# Tuning a nanobody against a bacterial acylphosphatase

The nanobody covers a patch of bacterial acylphosphatase made of a glycine-rich loop, the helix that follows it, and neighbouring loops and strands. This surface offers exposed backbone, aromatic rings and charges of both signs.

Target sequence: MAHKPPIARRFLVRGRVQGVGYRYFAQRAANELGVTGFARNLDDGRVEVYAVGPEDKLSQLAGLLHRGPRWADVRGVEEKEAAVQQYGSFRIEA

Starting nanobody: EVQLVESGGGVVQPGGSLRLSCAASGFTVRYADMYWYRQAAGIERELIASITISGSTNYVDSVKGRFTISRDNSENTMYLQMNSLRAEDTGLYYCTAEPDVSYLPPDVDEYGYWGQGTLVTVSS

Co-folded model of the target and the binder:
């Protein structure tokens, strides 16, 4: 039985999203979905989420990223296709 | 439980200086990314400065060169040195933190503790 290869997406999250536990929220969501990659803070106040996994899991992750954790104010999420890079887990980067 | 207490606000003339403190408990500031937000009347809180676990700092353009974020690991406290203050710097100043999960209780499910803040008033 064939299975689809994983794909990668990059999400750029805008709003009041740093210092509110967003990267932990993203990591927890990714771990529950079996998605790998990373979340990191950008110097312009956004959060970047790079994620690798099945398309349906990445779509579920995107929905969660639009909501964010309780104290975030997510004002936008830009999605871009990205090259697949291998990660053993979903990491929080600075 | 995680607790952050802001202090050091006050009334100051334009061009003056203040140093704000953010005393932490429930985690070690050495192992946390830490942030300052400010809120002017009628405006959403805005991020103004951050410092990472590694010590890298970042500032919004409106405070660059005037504000310096730092921390003192021995006092478990973060600081914001504010120089050349302007009327537009008036507001409530809040600190927040994202500690490394290795240094938090295993059942911590949310972040975004916002204390009462410390008021900075820059008046002519």

Residues are numbered sequentially along each chain, not by an antibody scheme. Each variant is compared with the baseline, the best design so far. All structures, gains and losses here are computed estimates rather than measurements.

## 1. V101P

V101, in the binder's CDR3, rests against target Y24. The predicted call on V101P: better. Proline keeps that contact, and binder W114 gains one with target V20. The proline ring may stiffen the loop in a useful shape. This variant becomes the baseline.

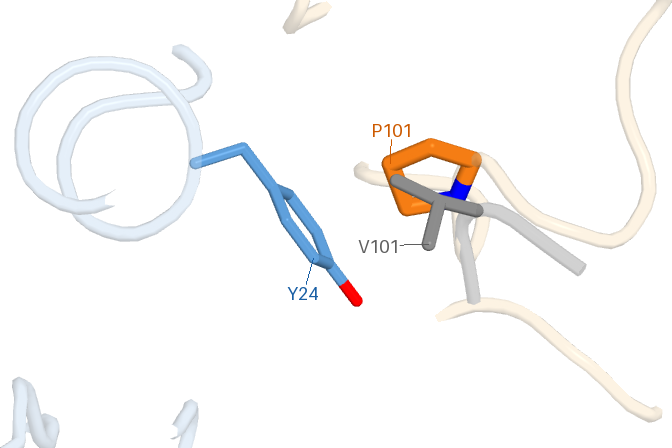
V101P beside target Y24, with the old side chain in gray, the new one in orange and target residues in blue. In every panel, a dashed line is a polar contact in that particular model; the text follows the consensus of the predictions, so the two can differ.

## 2. Y35N and P101A

Binder Y35, in CDR1, lies against target Q18 and G19 and hydrogen-bonds to R23 and N41, while binder P101 touches target Y24. With Y35N and P101A, predicted affinity falls sharply. The nanobody has no reliable placement. Losing the tyrosine's reach is a plausible cause, but neither mutation is tested alone.

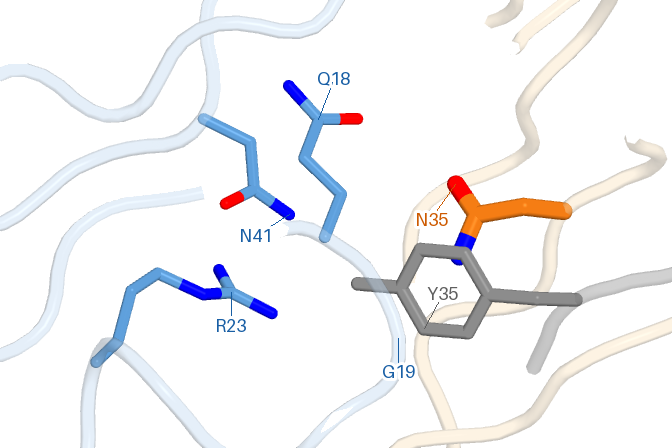
Y35N with target Q18, G19, R23 and N41.

## 3. D33E

Binder D33, in CDR1, forms a salt bridge with target R23. The computed verdict on D33E is detrimental. Glutamate keeps the bridge, so the contacts do not explain the loss; perhaps the longer side chain fits less comfortably.

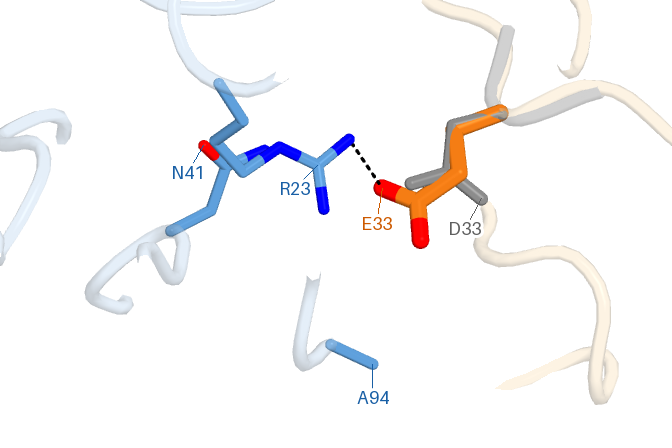
D33E with target R23, N41 and A94.

## 4. N58F

Binder N58, in CDR2, touches target D43 and hydrogen-bonds to its backbone. The prediction for N58F: worse. Phenylalanine still meets D43 but loses the hydrogen bond, and a nonpolar ring is probably a poor partner for this acidic spot.

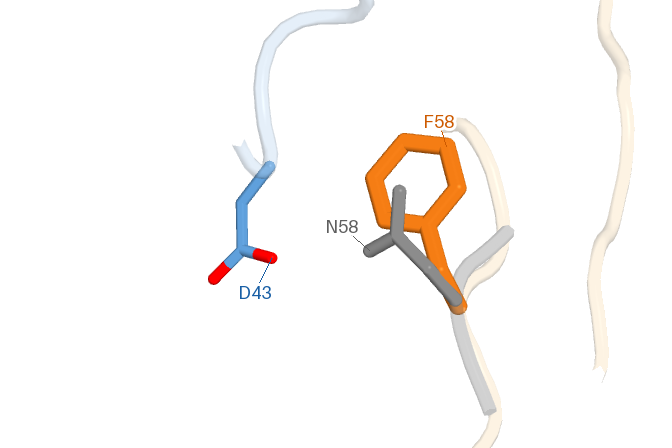
N58F beside target D43.

## 5. Y35N and Y111S

Binder Y35 contacts target Q18, G19, R23 and N41. In CDR3, Y111 lies against target Y24, F25 and R28, hydrogen-bonding to the last. Given Y35N and Y111S, affinity is expected to drop steeply. No dependable binding arrangement emerges. Removing both rings probably hollows out the interface, though each mutation's share is unknown.

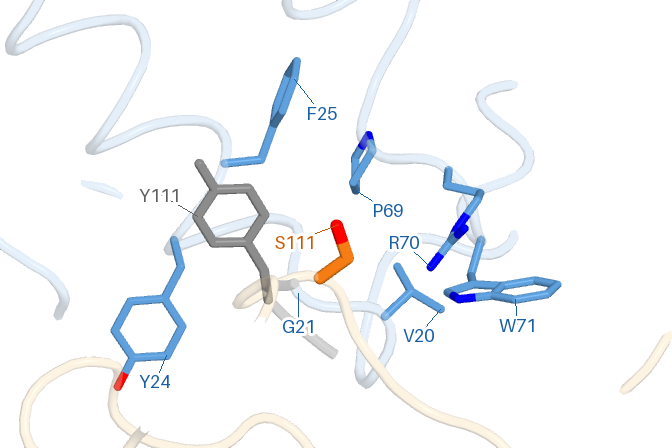
Y111S amid target residues including G21, Y24, F25 and W71.

## 6. P101F

Binder P101 sits against target Y24. P101F is computed to be harmful. Phenylalanine also meets Y24, and the backbone of binder P106 gains a hydrogen bond to target R28. These contacts leave the decline unexplained, but the loop may miss proline's rigidity.

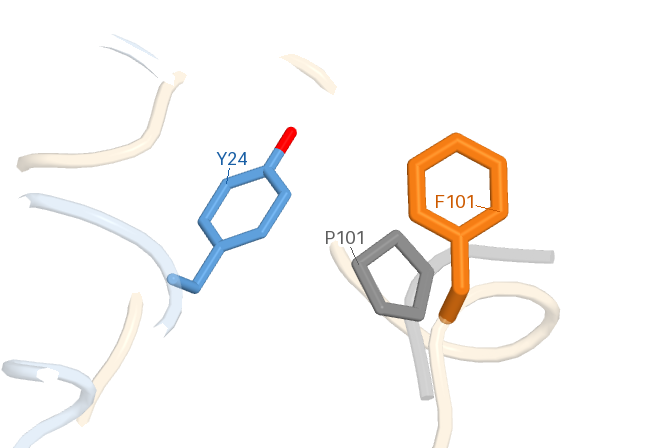
P101F beside target Y24.

## 7. P99M

Binder P99, in CDR3, only grazes target Y24. The predicted call on P99M: worse. Methionine makes the same faint contact, so any cost probably lies in the shape of the loop.

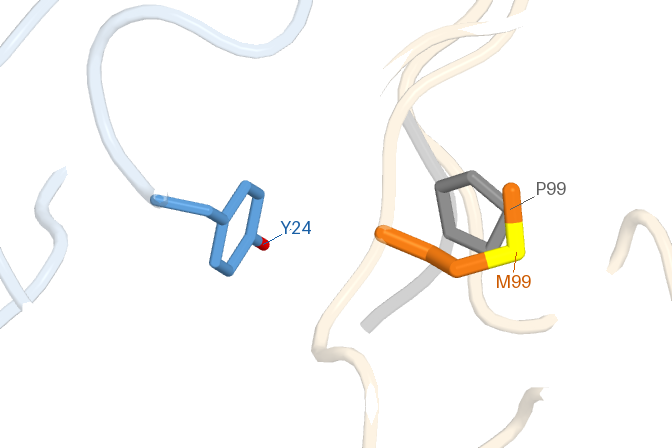
P99M beside target Y24.

## 8. G112Y

Binder G112, in CDR3, brushes target V20, G21 and W71. With G112Y, modelled affinity decreases greatly. Tyrosine presses against V20 and W71, but binder W114 loses its own contact with W71. The new ring appears to crowd out a useful neighbour.

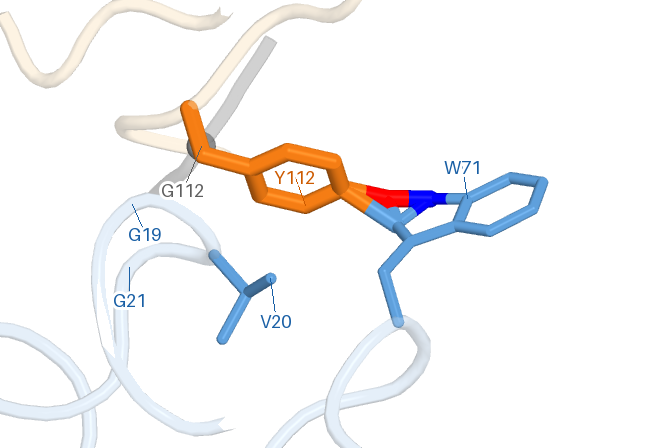
G112Y with target G19, V20, G21 and W71.

## 9. Y111E

Binder Y111 leans on Y24, F25 and R28 of the target helix. The computed verdict on Y111E is unfavorable. Glutamate touches target P69 instead and forms no salt bridge with R28. A negative charge apparently cannot replace the ring and its hydrogen bond.

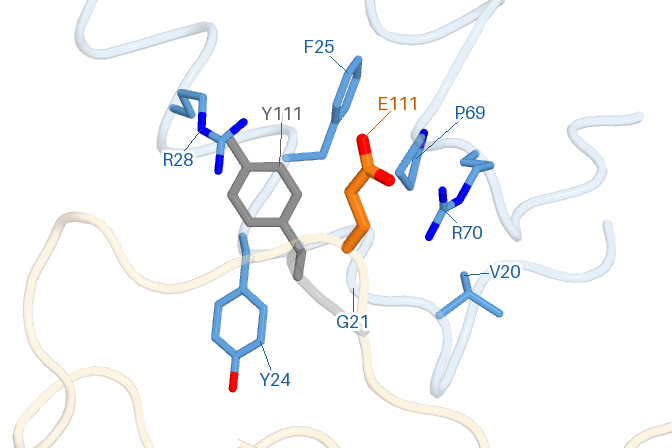
Y111E amid target residues including Y24, F25, R28 and P69.

## 10. Y111R

Here arginine replaces the same binder tyrosine beside target Y24, F25 and R28. The prediction for Y111R: worse. Arginine merely skims target G21 and W71, and binder W114 loses touch with target V20. That neither charge helps suggests this site prefers an aromatic ring.

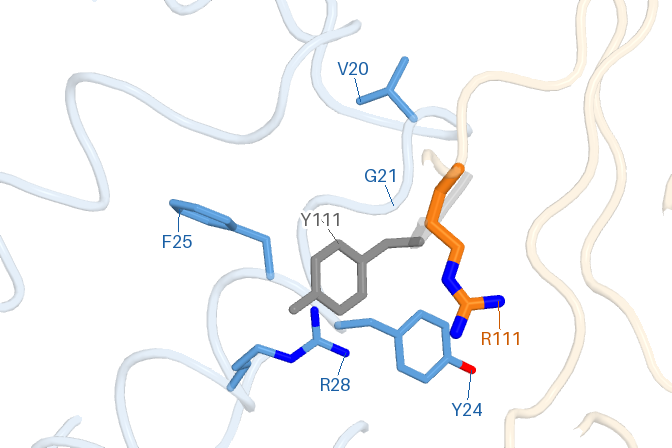
Y111R with target V20, G21, Y24, F25 and R28.

## 11. E98R

Binder E98, in CDR3, hydrogen-bonds to the backbone of target G19, V20 and G21 and forms a salt bridge with R23. With E98R, affinity is expected to plunge. The complex cannot be modelled with confidence. A carboxylate suits backbone NH groups and a nearby positive charge, whereas arginine probably conflicts with both.

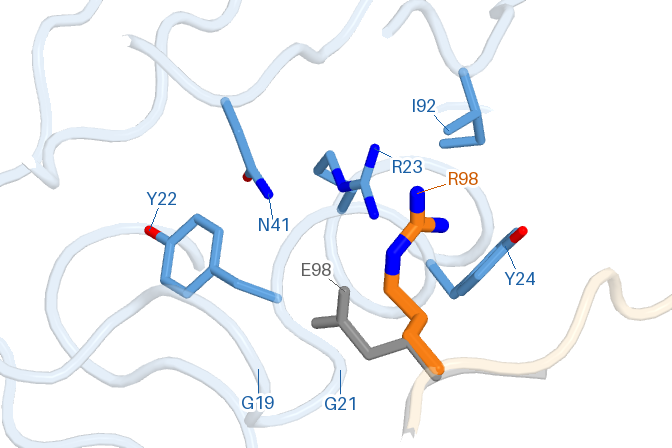
E98R laid onto the earlier design's pose, near target residues including G19, G21 and R23.

## 12. P101K

Binder P101 contacts the ring of target Y24. P101K is predicted to be detrimental. Lysine touches Y24 too, as valine and phenylalanine do, so contact alone does not account for the preference. Backbone restraint remains a plausible advantage of proline.

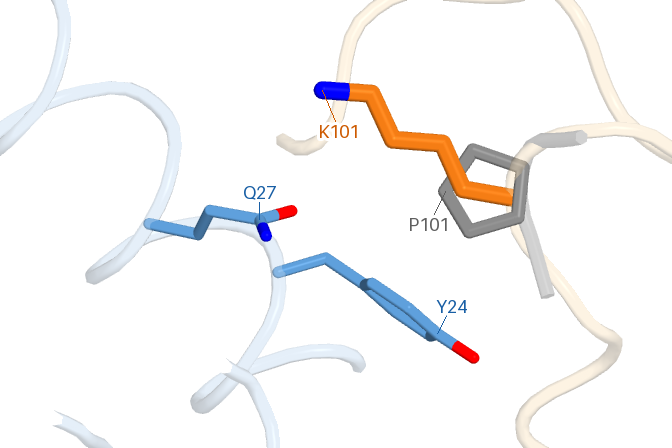
P101K with target Y24 and Q27.

## 13. Y111N and G112N

Binder Y111 engages target Y24, F25 and R28, while its neighbour G112 lightly touches target V20, G21 and W71. The computed call on Y111N with G112N: worse. The N111 backbone hydrogen-bonds to W71 and N112 rests against it, but binder W114 loses W71. The new contacts seem not to repay this loss and that of the helix contacts; the mutations' separate effects are unresolved.

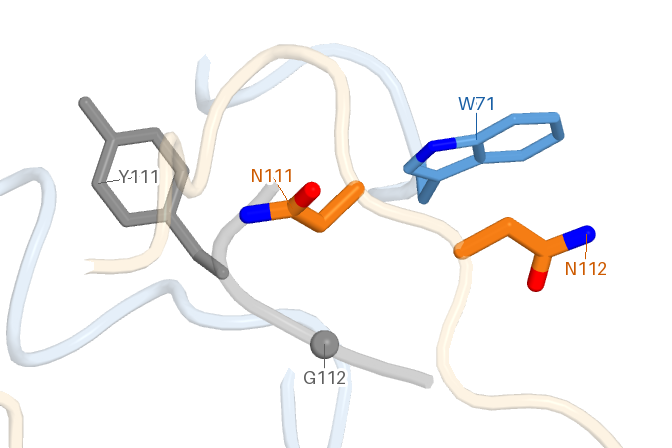
Y111N and G112N near target W71, with the old binder laid onto the new pose.

## 14. D33T

Binder D33 pairs its charge with target R23. With D33T, predicted affinity drops heavily. No trustworthy pose results. Neutral threonine cannot form the salt bridge, and the milder loss with D33E suggests that charge matters most here, with length secondary.

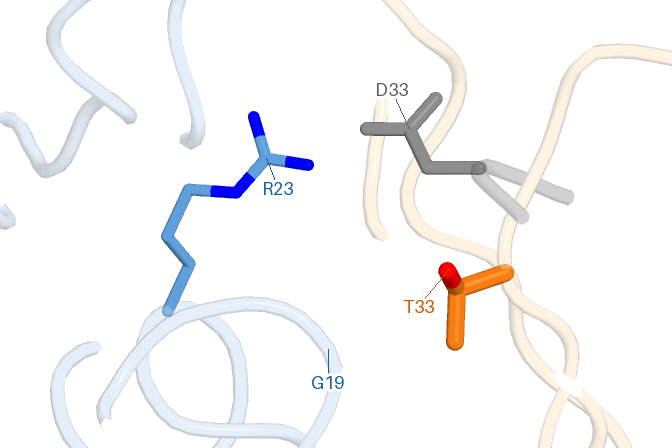
D33T with target G19 and R23.

## 15. E98W

Binder E98 holds the target backbone from G19 to G21 and pairs with R23. The computed verdict on E98W is strongly detrimental. The nanobody's position becomes uncertain. Like arginine, tryptophan is large and lacks a carboxylate, which points to a snug site that needs an acid.

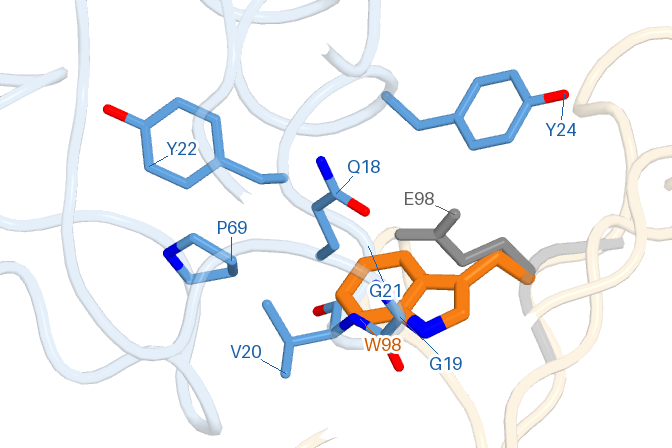
E98W laid onto the earlier design's pose, near target residues including G19, V20, G21 and Y24.

## 16. Y35V and P99F

Binder Y35 spans target Q18, G19, R23 and N41, whereas binder P99 hardly reaches target Y24. The prediction for Y35V with P99F: far worse. No convincing complex forms in the model. Every variant lacking Y35 fares this way, which implicates the tyrosine, although each also carries another mutation.

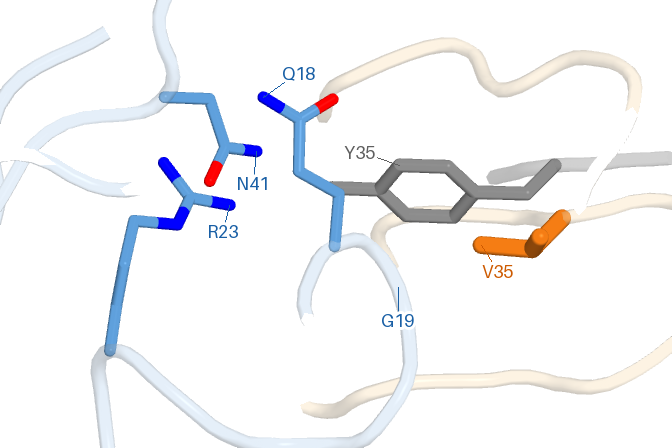
Y35V with target Q18, G19, R23 and N41.

## 17. T96N and D100I

In the binder's CDR3, T96 hydrogen-bonds to the backbone of target G19, and D100 makes glancing contact with target Y24. Given T96N and D100I, affinity is expected to fall steeply. The binding geometry is left in doubt. Asparagine may disturb the fit at G19, or isoleucine may reshape CDR3; this variant cannot distinguish the two.

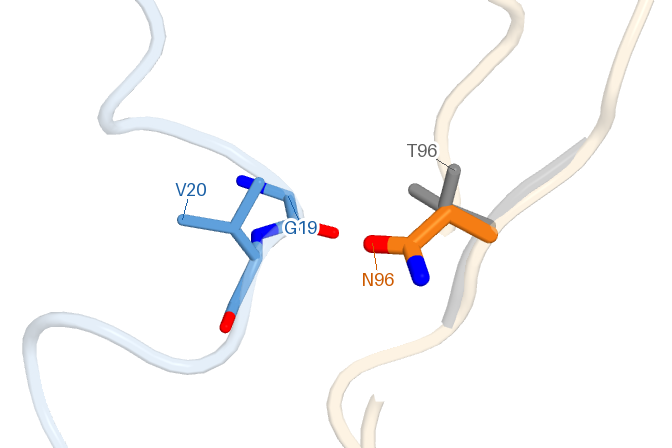
T96N laid onto the earlier design's pose, beside target G19 and V20.

## 18. T28P and N58R

Binder T28, in CDR1, has no lasting contact with the target, while binder N58 touches target D43 and hydrogen-bonds to its backbone. The computed verdict on T28P with N58R is beneficial. P28 likewise makes no consistent contact. R58 stays against D43 and trades the hydrogen bond for a salt bridge, and the backbone of binder V108 gains a hydrogen bond to target R28. Charge pairing may explain the gain, but proline could also steady CDR1, so neither earns sole credit. Both mutations enter the baseline.

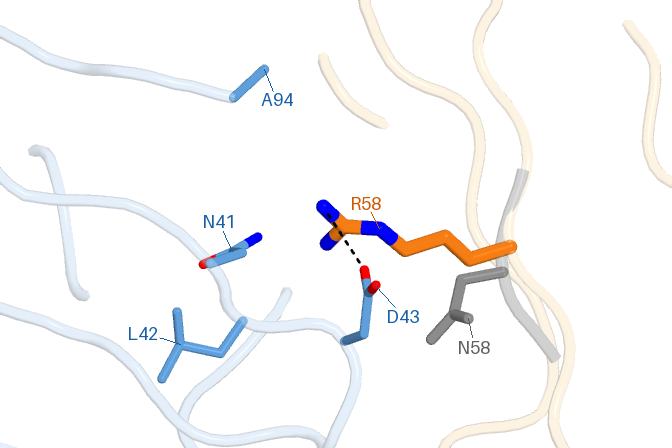
N58R with target N41, L42, D43 and A94.

## The resulting design

The best design overall carries T28P, N58R and V101P. It is predicted to be far better than the starting nanobody, and its interface is modelled with confidence.

Final sequence: EVQLVESGGGVVQPGGSLRLSCAASGFPVRYADMYWYRQAAGIERELIASITISGSTRYVDSVKGRFTISRDNSENTMYLQMNSLRAEDTGLYYCTAEPDPSYLPPDVDEYGYWGQGTLVTVSS

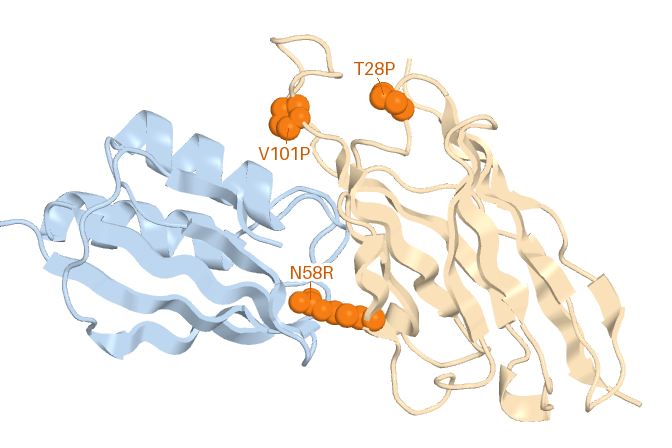
The final complex, with the target in pale blue, the binder in pale orange and the side chains changed by T28P, N58R and V101P as orange spheres.

## What this target wants from a binder

The predictions favor a close polar fit around the target's glycine-rich loop and R23. On the binder, that means glutamate at 98 and a short acid at 33. Tyrosine at 35 and threonine at 96 add hydrogen bonds and appear worth keeping, though the evidence comes from paired mutations.

Around this center, they favor aromatic side chains: binder Y111 against target Y24 and R28, and binder W114 against target R16, V20 and W71, with glycine at binder 112 apparently leaving room. Proline is the best residue tried at binder 99 and 101. Arginine at binder 58, facing target D43, is favored in combination with T28P.

The predictions argue against removing the acids that face target R23, adding bulk at binder 98 or 112, placing a nonpolar ring at 58, or exchanging Y111 for a charged side chain. They also warn against new contacts that come at the expense of existing ring contacts or the CDR3 prolines.